The target is the archaeal small ribosomal subunit protein uS9.

Target sequence: MVIETSGARKTAVARATIREGKGRIRINGVPIEIYQPELAKLKMMEPVMLAGDKISKIDISVNMRGGGVIGQAEAARTAISRALVDFFKDQDLEKTFKEYDRALLVNDVRKKLPKKPGGTGARKKKQKSYR

Starting nanobody (VHH), numbered sequentially along the chain: EVQLVESGGGLVQPGRSLTLSCAASGFTVSTYMMGWYRQAPGKQRELVAAIKRRVIIYADSVKGRFTISRDNAKNSIYLQMNSLRPEDTALYYCARVKRLSRVNDADVWGQGTQVTVSS

Co-folded model of the target and the binder:
Amino acid sequence: MVIETSGARKTAVARATIREGKGRIRINGVPIEIYQPELAKLKMMEPVMLAGDKISKIDISVNMRGGGVIGQAEAARTAISRALVDFFKDQDLEKTFKEYDRALLVNDVRKKLPKKPGGTGARKKKQKSYR
Amino acid sequence: EVQLVESGGGLVQPGRSLTLSCAASGFTVSTYMMGWYRQAPGKQRELVAAIKRRVIIYADSVKGRFTISRDNAKNSIYLQMNSLRPEDTALYYCARVKRLSRVNDADVWGQGTQVTVSS
Repeated sequence: MVIETSGARKTAVARATIREGKGRIRINGVPIEIYQPELAKLKMMEPVMLAGDKISKIDISVNMRGGGVIGQAEAARTAISRALVDFFKDQDLEKTFKEYDRALLVNDVRKKLPKKPGGTGARKKKQKSYR
Repeated sequence: EVQLVESGGGLVQPGRSLTLSCAASGFTVSTYMMGWYRQAPGKQRELVAAIKRRVIIYADSVKGRFTISRDNAKNSIYLQMNSLRPEDTALYYCARVKRLSRVNDADVWGQGTQVTVSS
């Protein structure tokens, strides 16, 4: 069984692929244990540490693009967390992630938007909305 | 009451080894993320190693030289420090880690044990 998940932070996007394995985690082809810079490694390792012994049963490959290094790590962190929950279908793990940091399961929606043309003031509201 | 008590620090020559111990009371170490931090003179406290169940992470500066371990029966964690260097000189703290990727984000700290590496 192979599951693919995603995560995003600002303009960074990450896709995680999880399958049965022996605990190997690679980020853009690099083993997570030697990934640089150290803060990025620590962020991506957070869901791994929380999953504990379950890690020994799976392999994860993450591909990231866009954004800065820390944004990529945030995106990857979310993709990994979602992959672990979906693969194991483990409600206790999902609860643990939520209690630790909700961002593990939910993208930070504060995406970098194109700069507004011509101004600093309020613009008119959208003329329609759907609910 | 929740406490962490470090021991095993001392003065050692470069290249030698030292083992730090951290005894926990008031909670069970096997269910928490536990870690070692250190603070060198004039520097910020930094993570050295962390462990939760069988998953371990090391700071880049100590990888390959230091080993963290846990003994559930003694409710303790350890730090085996090999090939010590003068830059490892610091006050070493045991901690119950809350957020791994945030600086000094632990909810229980020990008092620290001094490690000095000097000729």

All structures and outcomes here are computed predictions of interface quality, and none has been tested by experiment.

The first candidate makes the replacement M33D in CDR1 of the starting design, which serves as the template, and underperforms it in silico by a wide margin. Binder Met33 rests against target Met49, whereas the aspartate version has no reliably predicted binding position. A short, charged side chain is probably a poor partner for this nonpolar surface, since burying it strips away water and offers nothing in return.

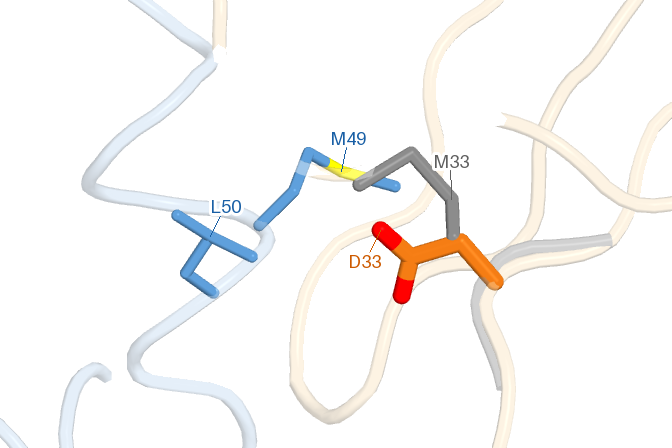
M33D laid onto the template's pose near target Met49 and Leu50, with the old side chain in gray, the new one in orange and target residues in blue. Dashes in these pictures mark polar contacts in a single prediction; a bond that most other predictions lack is treated as absent in the text.

Pairing I56F in CDR2 with L100N in CDR3 gives a candidate that falls far below the template. Binder Ile56 only grazes target Met45 and Met49, while binder Leu100 lies against target Leu42 and Glu46 and makes a backbone hydrogen bond to target Tyr100. No dependable complex is predicted for the pair. Losing the leucine's nonpolar bulk is a plausible cause, but the two replacements cannot be separated here.

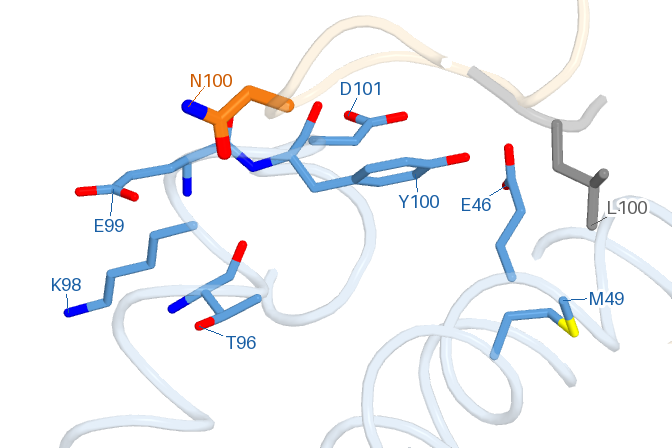
L100N laid onto the template's pose, with target Glu46, Met49 and Tyr100 among the residues drawn.

With R54T in CDR2, the candidate performs on a par with the template. Binder Arg54 engages target Asp53 through packing, a salt bridge and a backbone hydrogen bond, and threonine merely brushes target Gly52 and Asp53. The arginine's contacts therefore seem to add little, perhaps because water competes well for these charges. The template keeps Arg54.

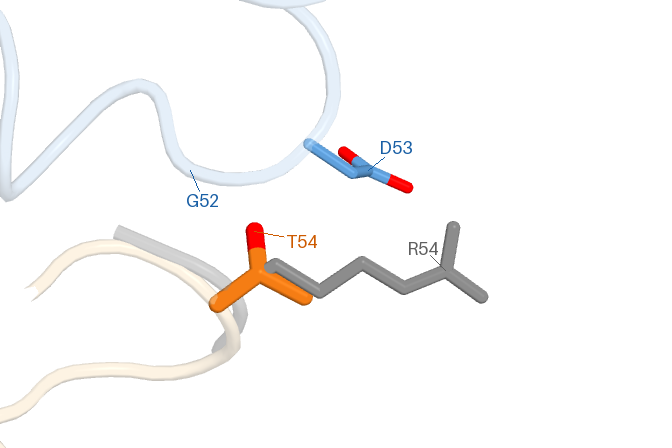
R54T beside target Gly52 and Asp53.

K52W, also in CDR2, underperforms severely in silico. Binder Lys52 lies along target Met49 and Leu50, presumably using the hydrocarbon part of its side chain, and with tryptophan the nanobody can no longer be placed with confidence. The site appears to accept a slender, flexible chain more readily than a broad, rigid ring, even though that ring is hydrophobic.

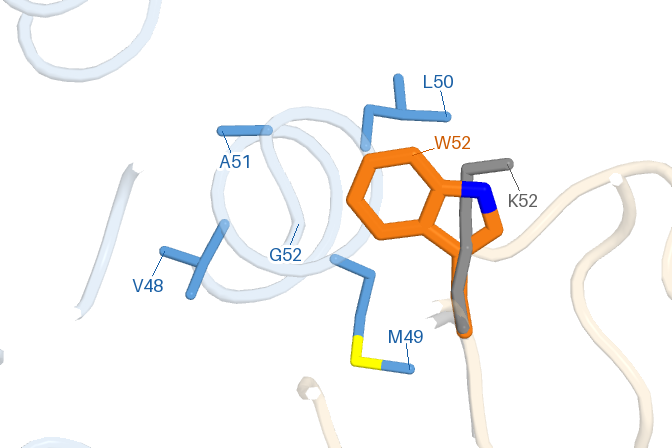
K52W laid onto the template's pose beside the target stretch from Val48 to Gly52.

The next candidate carries L100D alone in CDR3 and ranks far beneath the template. The leucine's packing against target Leu42 and Glu46 gives way to a complex too uncertain to interpret. Aspartate removes nonpolar surface and would bring a negative charge close to target Glu46, and either effect could account for the loss.

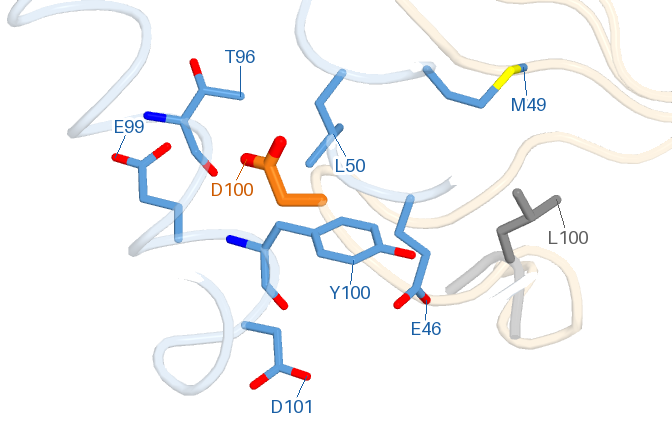
L100D laid onto the template's pose near target Glu46, Met49 and Tyr100.

Two CDR2 replacements, I51Y and R53N, together outperform the template in silico. Binder position 51 has only a glancing contact with target Met49, before and after. Binder Arg53 lies against target Gly52 and Asp53, while the asparagine keeps the Gly52 contact and hydrogen bonds to the backbone of target Met49 and Leu50. Those bonds may help, although neither replacement is tested alone. The gain comes even though binder Tyr58 loses its backbone hydrogen bond to target Lys41 and binder Arg99 its salt bridge with target Asp101. This candidate becomes the template.

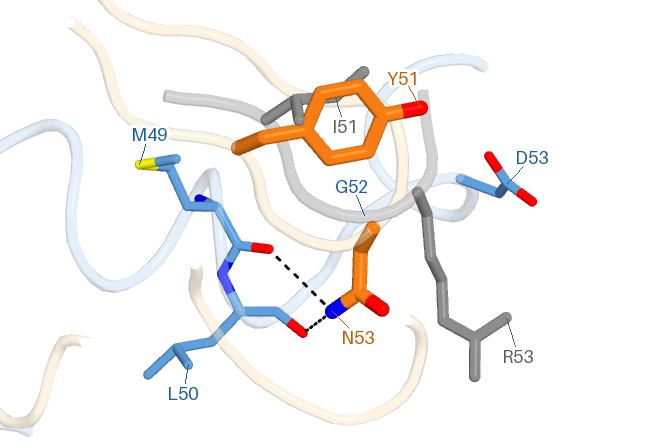
R53N and I51Y with target Met49, Leu50, Gly52 and Asp53.

Adding K52N and V55Y in the same loop produces a steep drop from the new template. Binder Lys52 and Val55 both touch target Met49, and the valine also meets target Gly52; the candidate has no trustworthy pose. Asparagine may be too short and polar to stand in for lysine, or tyrosine too large for the valine's place.

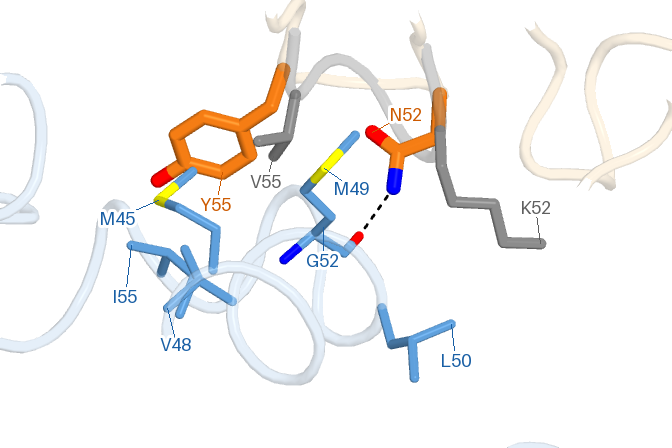
V55Y and K52N near target Val48, Met49, Leu50 and Gly52.

L100I in CDR3 underperforms the template. Binder Leu100 packs against target Leu42 and Glu46, with backbone hydrogen bonds to target Glu46 and Tyr100. Isoleucine gives up the Leu42 contact and the bond to Glu46. Elsewhere, binder Lys52 loses its packing with target Met49, while binder Arg99 regains its salt bridge. Since the two isomers are similarly hydrophobic, shape is the likely issue: branching next to the backbone seems to fit less well.

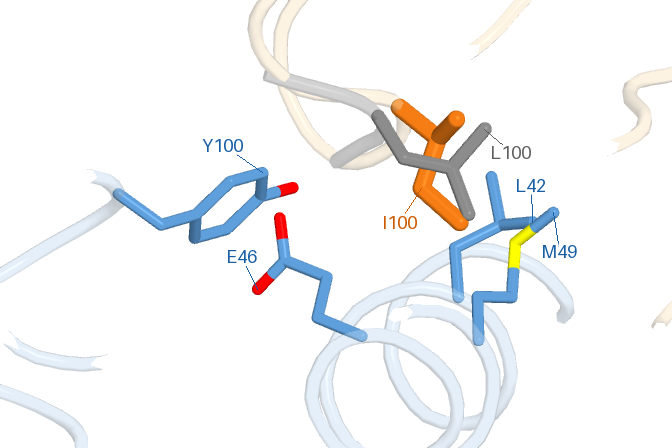
L100I, with the old binder laid onto the new pose, among target Leu42, Glu46, Met49 and Tyr100.

A candidate combining Y51M in CDR2 with K98F in CDR3 underperforms heavily in silico. Both binder positions stay at the margin of the interface, 51 skimming target Met49 and 98 skimming target Tyr100. Binder Asn53 loses its hydrogen bonds to the target backbone, which suggests a shift in CDR2, but the contacts do not account for so large a drop or show which replacement causes it.

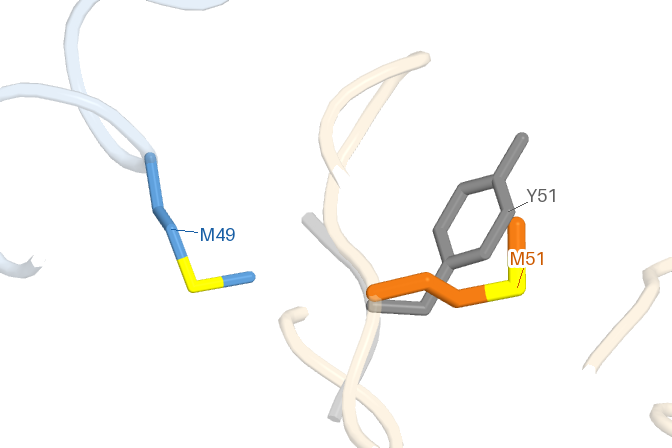
Y51M beside target Met49.

L100E and S101T, neighbours in CDR3, leave the candidate far behind the template. Alongside the leucine's contacts, binder Ser101 nestles against target Leu42 and Lys43 and hydrogen bonds to target Glu46 through both backbone and side chain. With both replaced, the prediction settles on no convincing arrangement. Glutamate could be repelled by target Glu46, and threonine's extra methyl group could crowd the serine's site.

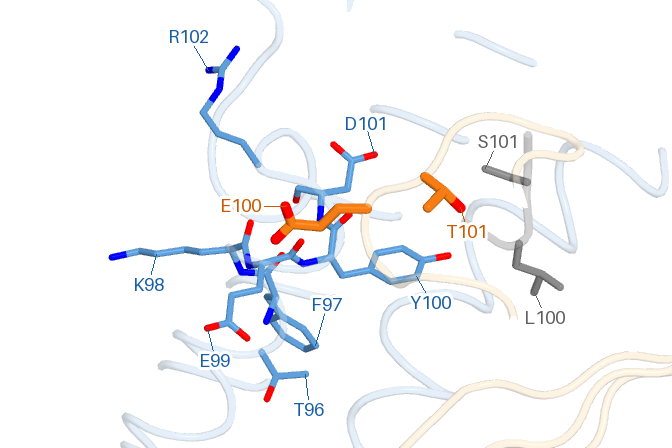
S101T and L100E laid onto the template's pose beside the target stretch from Thr96 to Arg102.

L100K puts a positive charge at the same CDR3 position and also underperforms by a large margin. Lysine might in principle pair with target Glu46, yet no reliable complex emerges to replace the leucine's contacts. Taken with L100D, this suggests that the site needs well-fitted nonpolar packing and that charge of either sign is no substitute.

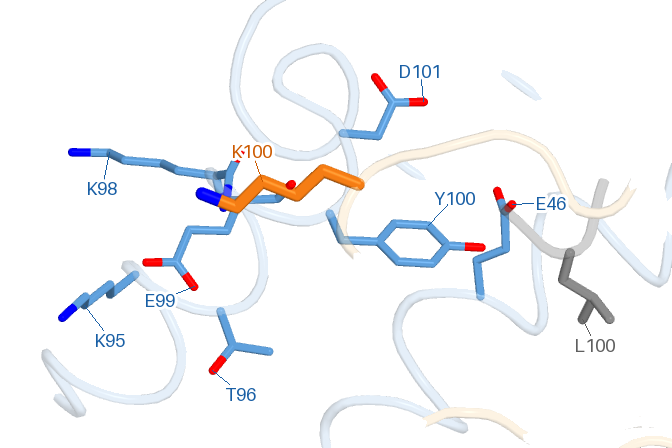
L100K laid onto the template's pose near target Glu46, Glu99 and Tyr100.

Back in CDR2, the N53G candidate underperforms in silico. Binder Asn53 bonds to the backbone of target Met49 and Leu50 and touches target Gly52, whereas glycine makes only faint contact with target Asp53. Binder Val55 picks up target Val48 and the salt bridge from binder Arg99 returns, but in this template, with Tyr51 close by in the loop, these apparently do not make up for the asparagine.

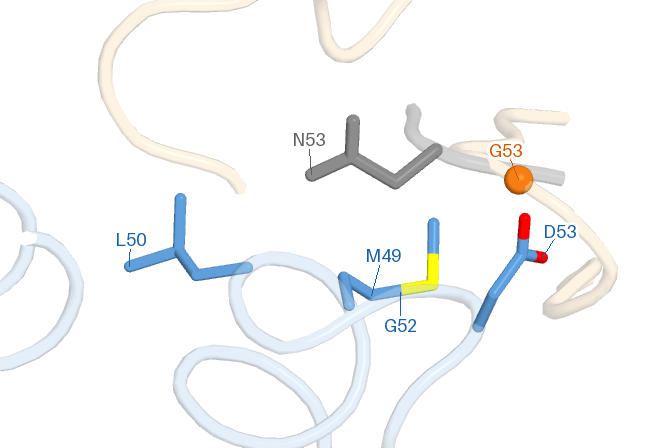
N53G with target Met49, Leu50, Gly52 and Asp53.

Reversing a CDR3 charge with K98D yields a candidate that ranks below the template. Lysine and aspartate alike scarcely reach target Tyr100, and binder Arg99 again recovers its salt bridge with target Asp101. The contacts do not explain the decline; an effect on loop shape or local charge is possible.

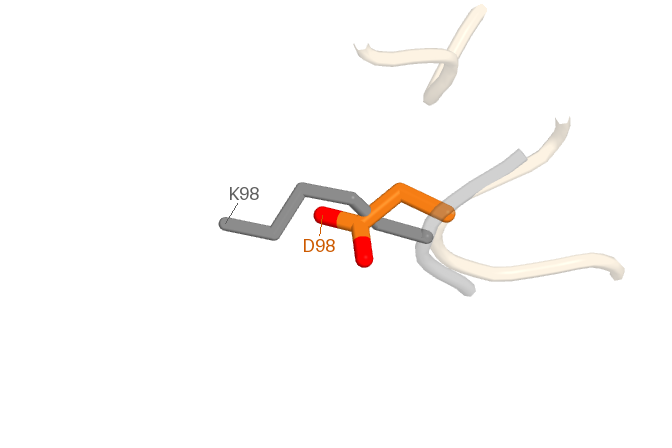
K98D, with no target residue near enough to be drawn.

I57T in CDR2 outperforms the template in silico. Binder Ile57 spans target Leu42, Met45 and Met49, and the smaller threonine keeps only Met49. In exchange, the adjacent binder Tyr58 regains its backbone hydrogen bond to target Lys41, and binder Arg99 its salt bridge with target Asp101. Less bulk may let this strand settle more comfortably against the target helix. The salt bridge is unlikely to be the whole reason, as it also returns in candidates that underperform. Thr57 joins Tyr51 and Asn53 in the template.

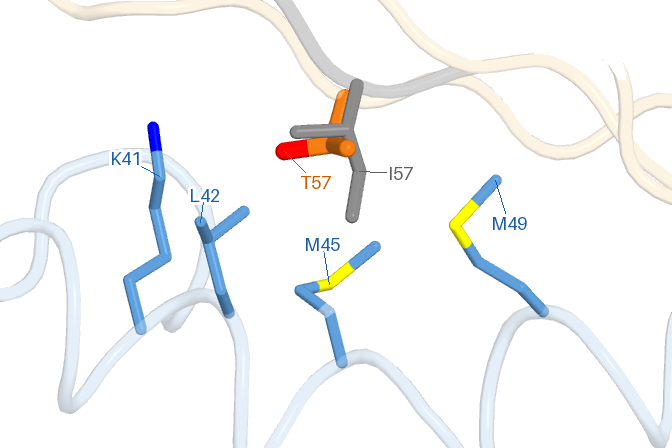
I57T against target Lys41, Leu42, Met45 and Met49.

The CDR3 pair R99Q and L100W greatly underperforms this template. Binder Arg99 lies against target Tyr100 and Asp101 and pairs with the latter's charge, while binder Leu100 covers target Leu42 and Glu46. The candidate's placement is uncertain. Glutamine cannot form the salt bridge and tryptophan may overfill the leucine's site, so either could be responsible.

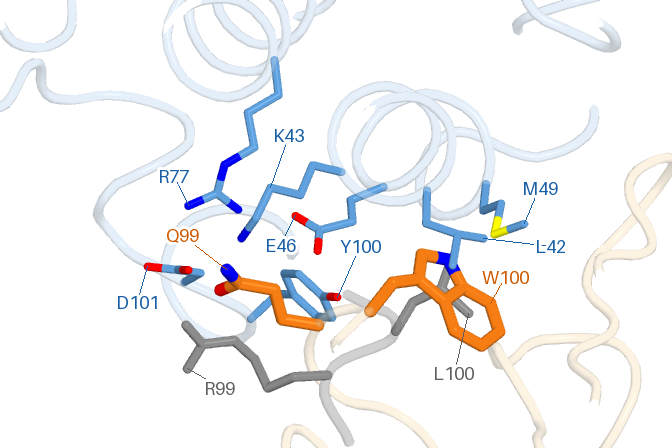
L100W and R99Q among target Leu42, Glu46, Arg77, Tyr100 and Asp101.

When R99W and S101Y place aromatic rings on both sides of binder Leu100, predicted performance falls sharply. No credible pose remains, even with the leucine intact. The likely costs are the arginine's charge pairing with target Asp101 and the serine's close hydrogen bonding to target Glu46, in a space that may be too tight for tyrosine.

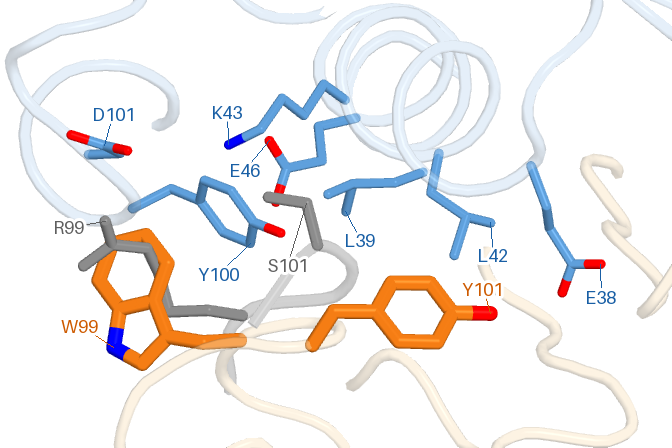
R99W and S101Y laid onto the template's pose near target Leu42, Lys43, Glu46, Tyr100 and Asp101.

Another CDR3 candidate, R99Y with L100N, underperforms drastically in silico. It exchanges the side chains that meet target Tyr100 and Asp101 on one side and target Leu42 and Glu46 on the other, and its complex cannot be modelled with confidence. Because every single replacement of binder Leu100 already does harm, the result says little about tyrosine at binder position 99.

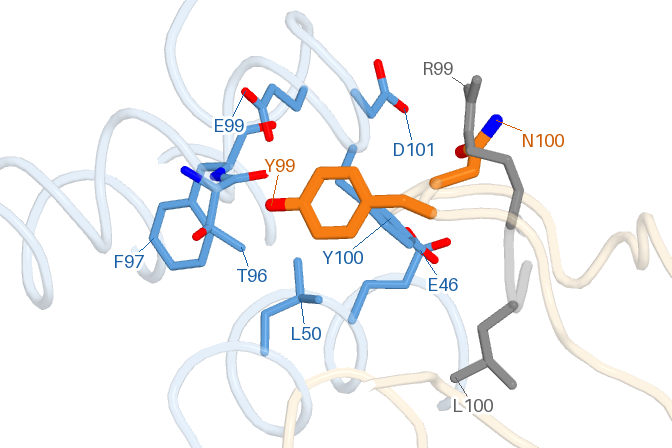
R99Y and L100N laid onto the template's pose near target Glu46, Tyr100 and Asp101.

Y51I and N53G, made together in CDR2, outperform the template in silico. The restored binder Ile51, like the tyrosine, hardly touches target Met49. Glycine again gives up the asparagine's hydrogen bonds and only grazes target Asp53, but this time other residues gain. Binder Met33 reaches target Leu50, binder Lys52 trades its packing against Leu50 for a hydrogen bond to that residue's backbone, and binder Arg54 gains a backbone hydrogen bond to target Asp53. Since N53G alone underperforms on the earlier template, glycine's flexibility may pay off only alongside binder Ile51, Thr57 or both, or the gain may come from Y51I itself. Both replacements are kept.

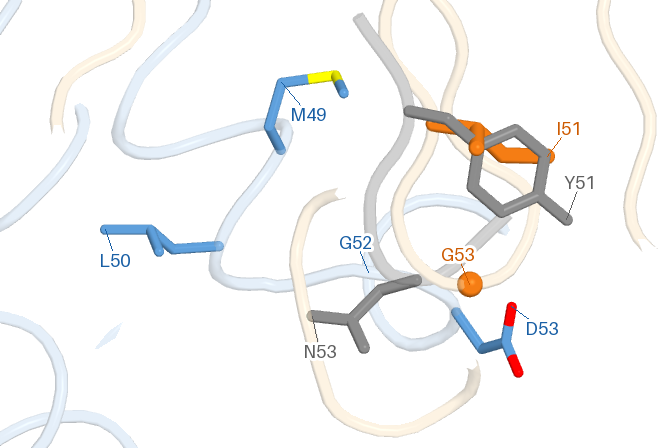
N53G and Y51I with target Met49, Leu50, Gly52 and Asp53.

This last candidate is the best of the series. It differs from the start only by R53G and I57T, outperforms it by a large margin in silico, and has a confidently predicted interface.

Final sequence: EVQLVESGGGLVQPGRSLTLSCAASGFTVSTYMMGWYRQAPGKQRELVAAIKGRVITYADSVKGRFTISRDNAKNSIYLQMNSLRPEDTALYYCARVKRLSRVNDADVWGQGTQVTVSS

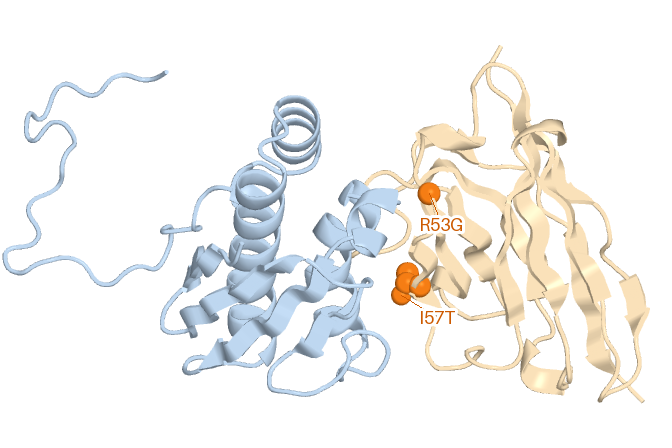
The whole final complex, with the target in pale blue, the binder in pale orange and the changes from the start, R53G and I57T, as orange spheres.

The predictions favor a binder that covers the target's helical surface from Lys41 to Leu50 with closely fitting side chains of modest size. The clearest preference is for leucine at binder position 100, against target Leu42, Met45 and Glu46: either charge is very costly, and even isoleucine falls short. Next to it, the small binder Ser101 hydrogen bonds to target Glu46 and binder Arg99 pairs with target Asp101, though neither is varied alone. Around target Met49 and Leu50, the favored binder residues are a nonpolar Met33, a slender Lys52 and a compact Val55, the last tested only in a pair.

Threonine is preferred to isoleucine at binder position 57, where it accompanies a backbone hydrogen bond from binder Tyr58 to target Lys41. Binder positions 51 and 53 are best judged together, with isoleucine and glycine the leading combination, while binder Arg54 can give way to threonine at no evident cost in the starting design. The framework contacts of binder Leu47 with target Leu42, binder Asp60 with target Gln36 and Lys41, and binder Lys63 with target Glu33 remain untested. On the binder, the predictions argue against aspartate at 33 or 98, tryptophan at 52 and charge at 100, and, less directly, against asparagine at 100 and large aromatic rings at 55 or from 98 to 101.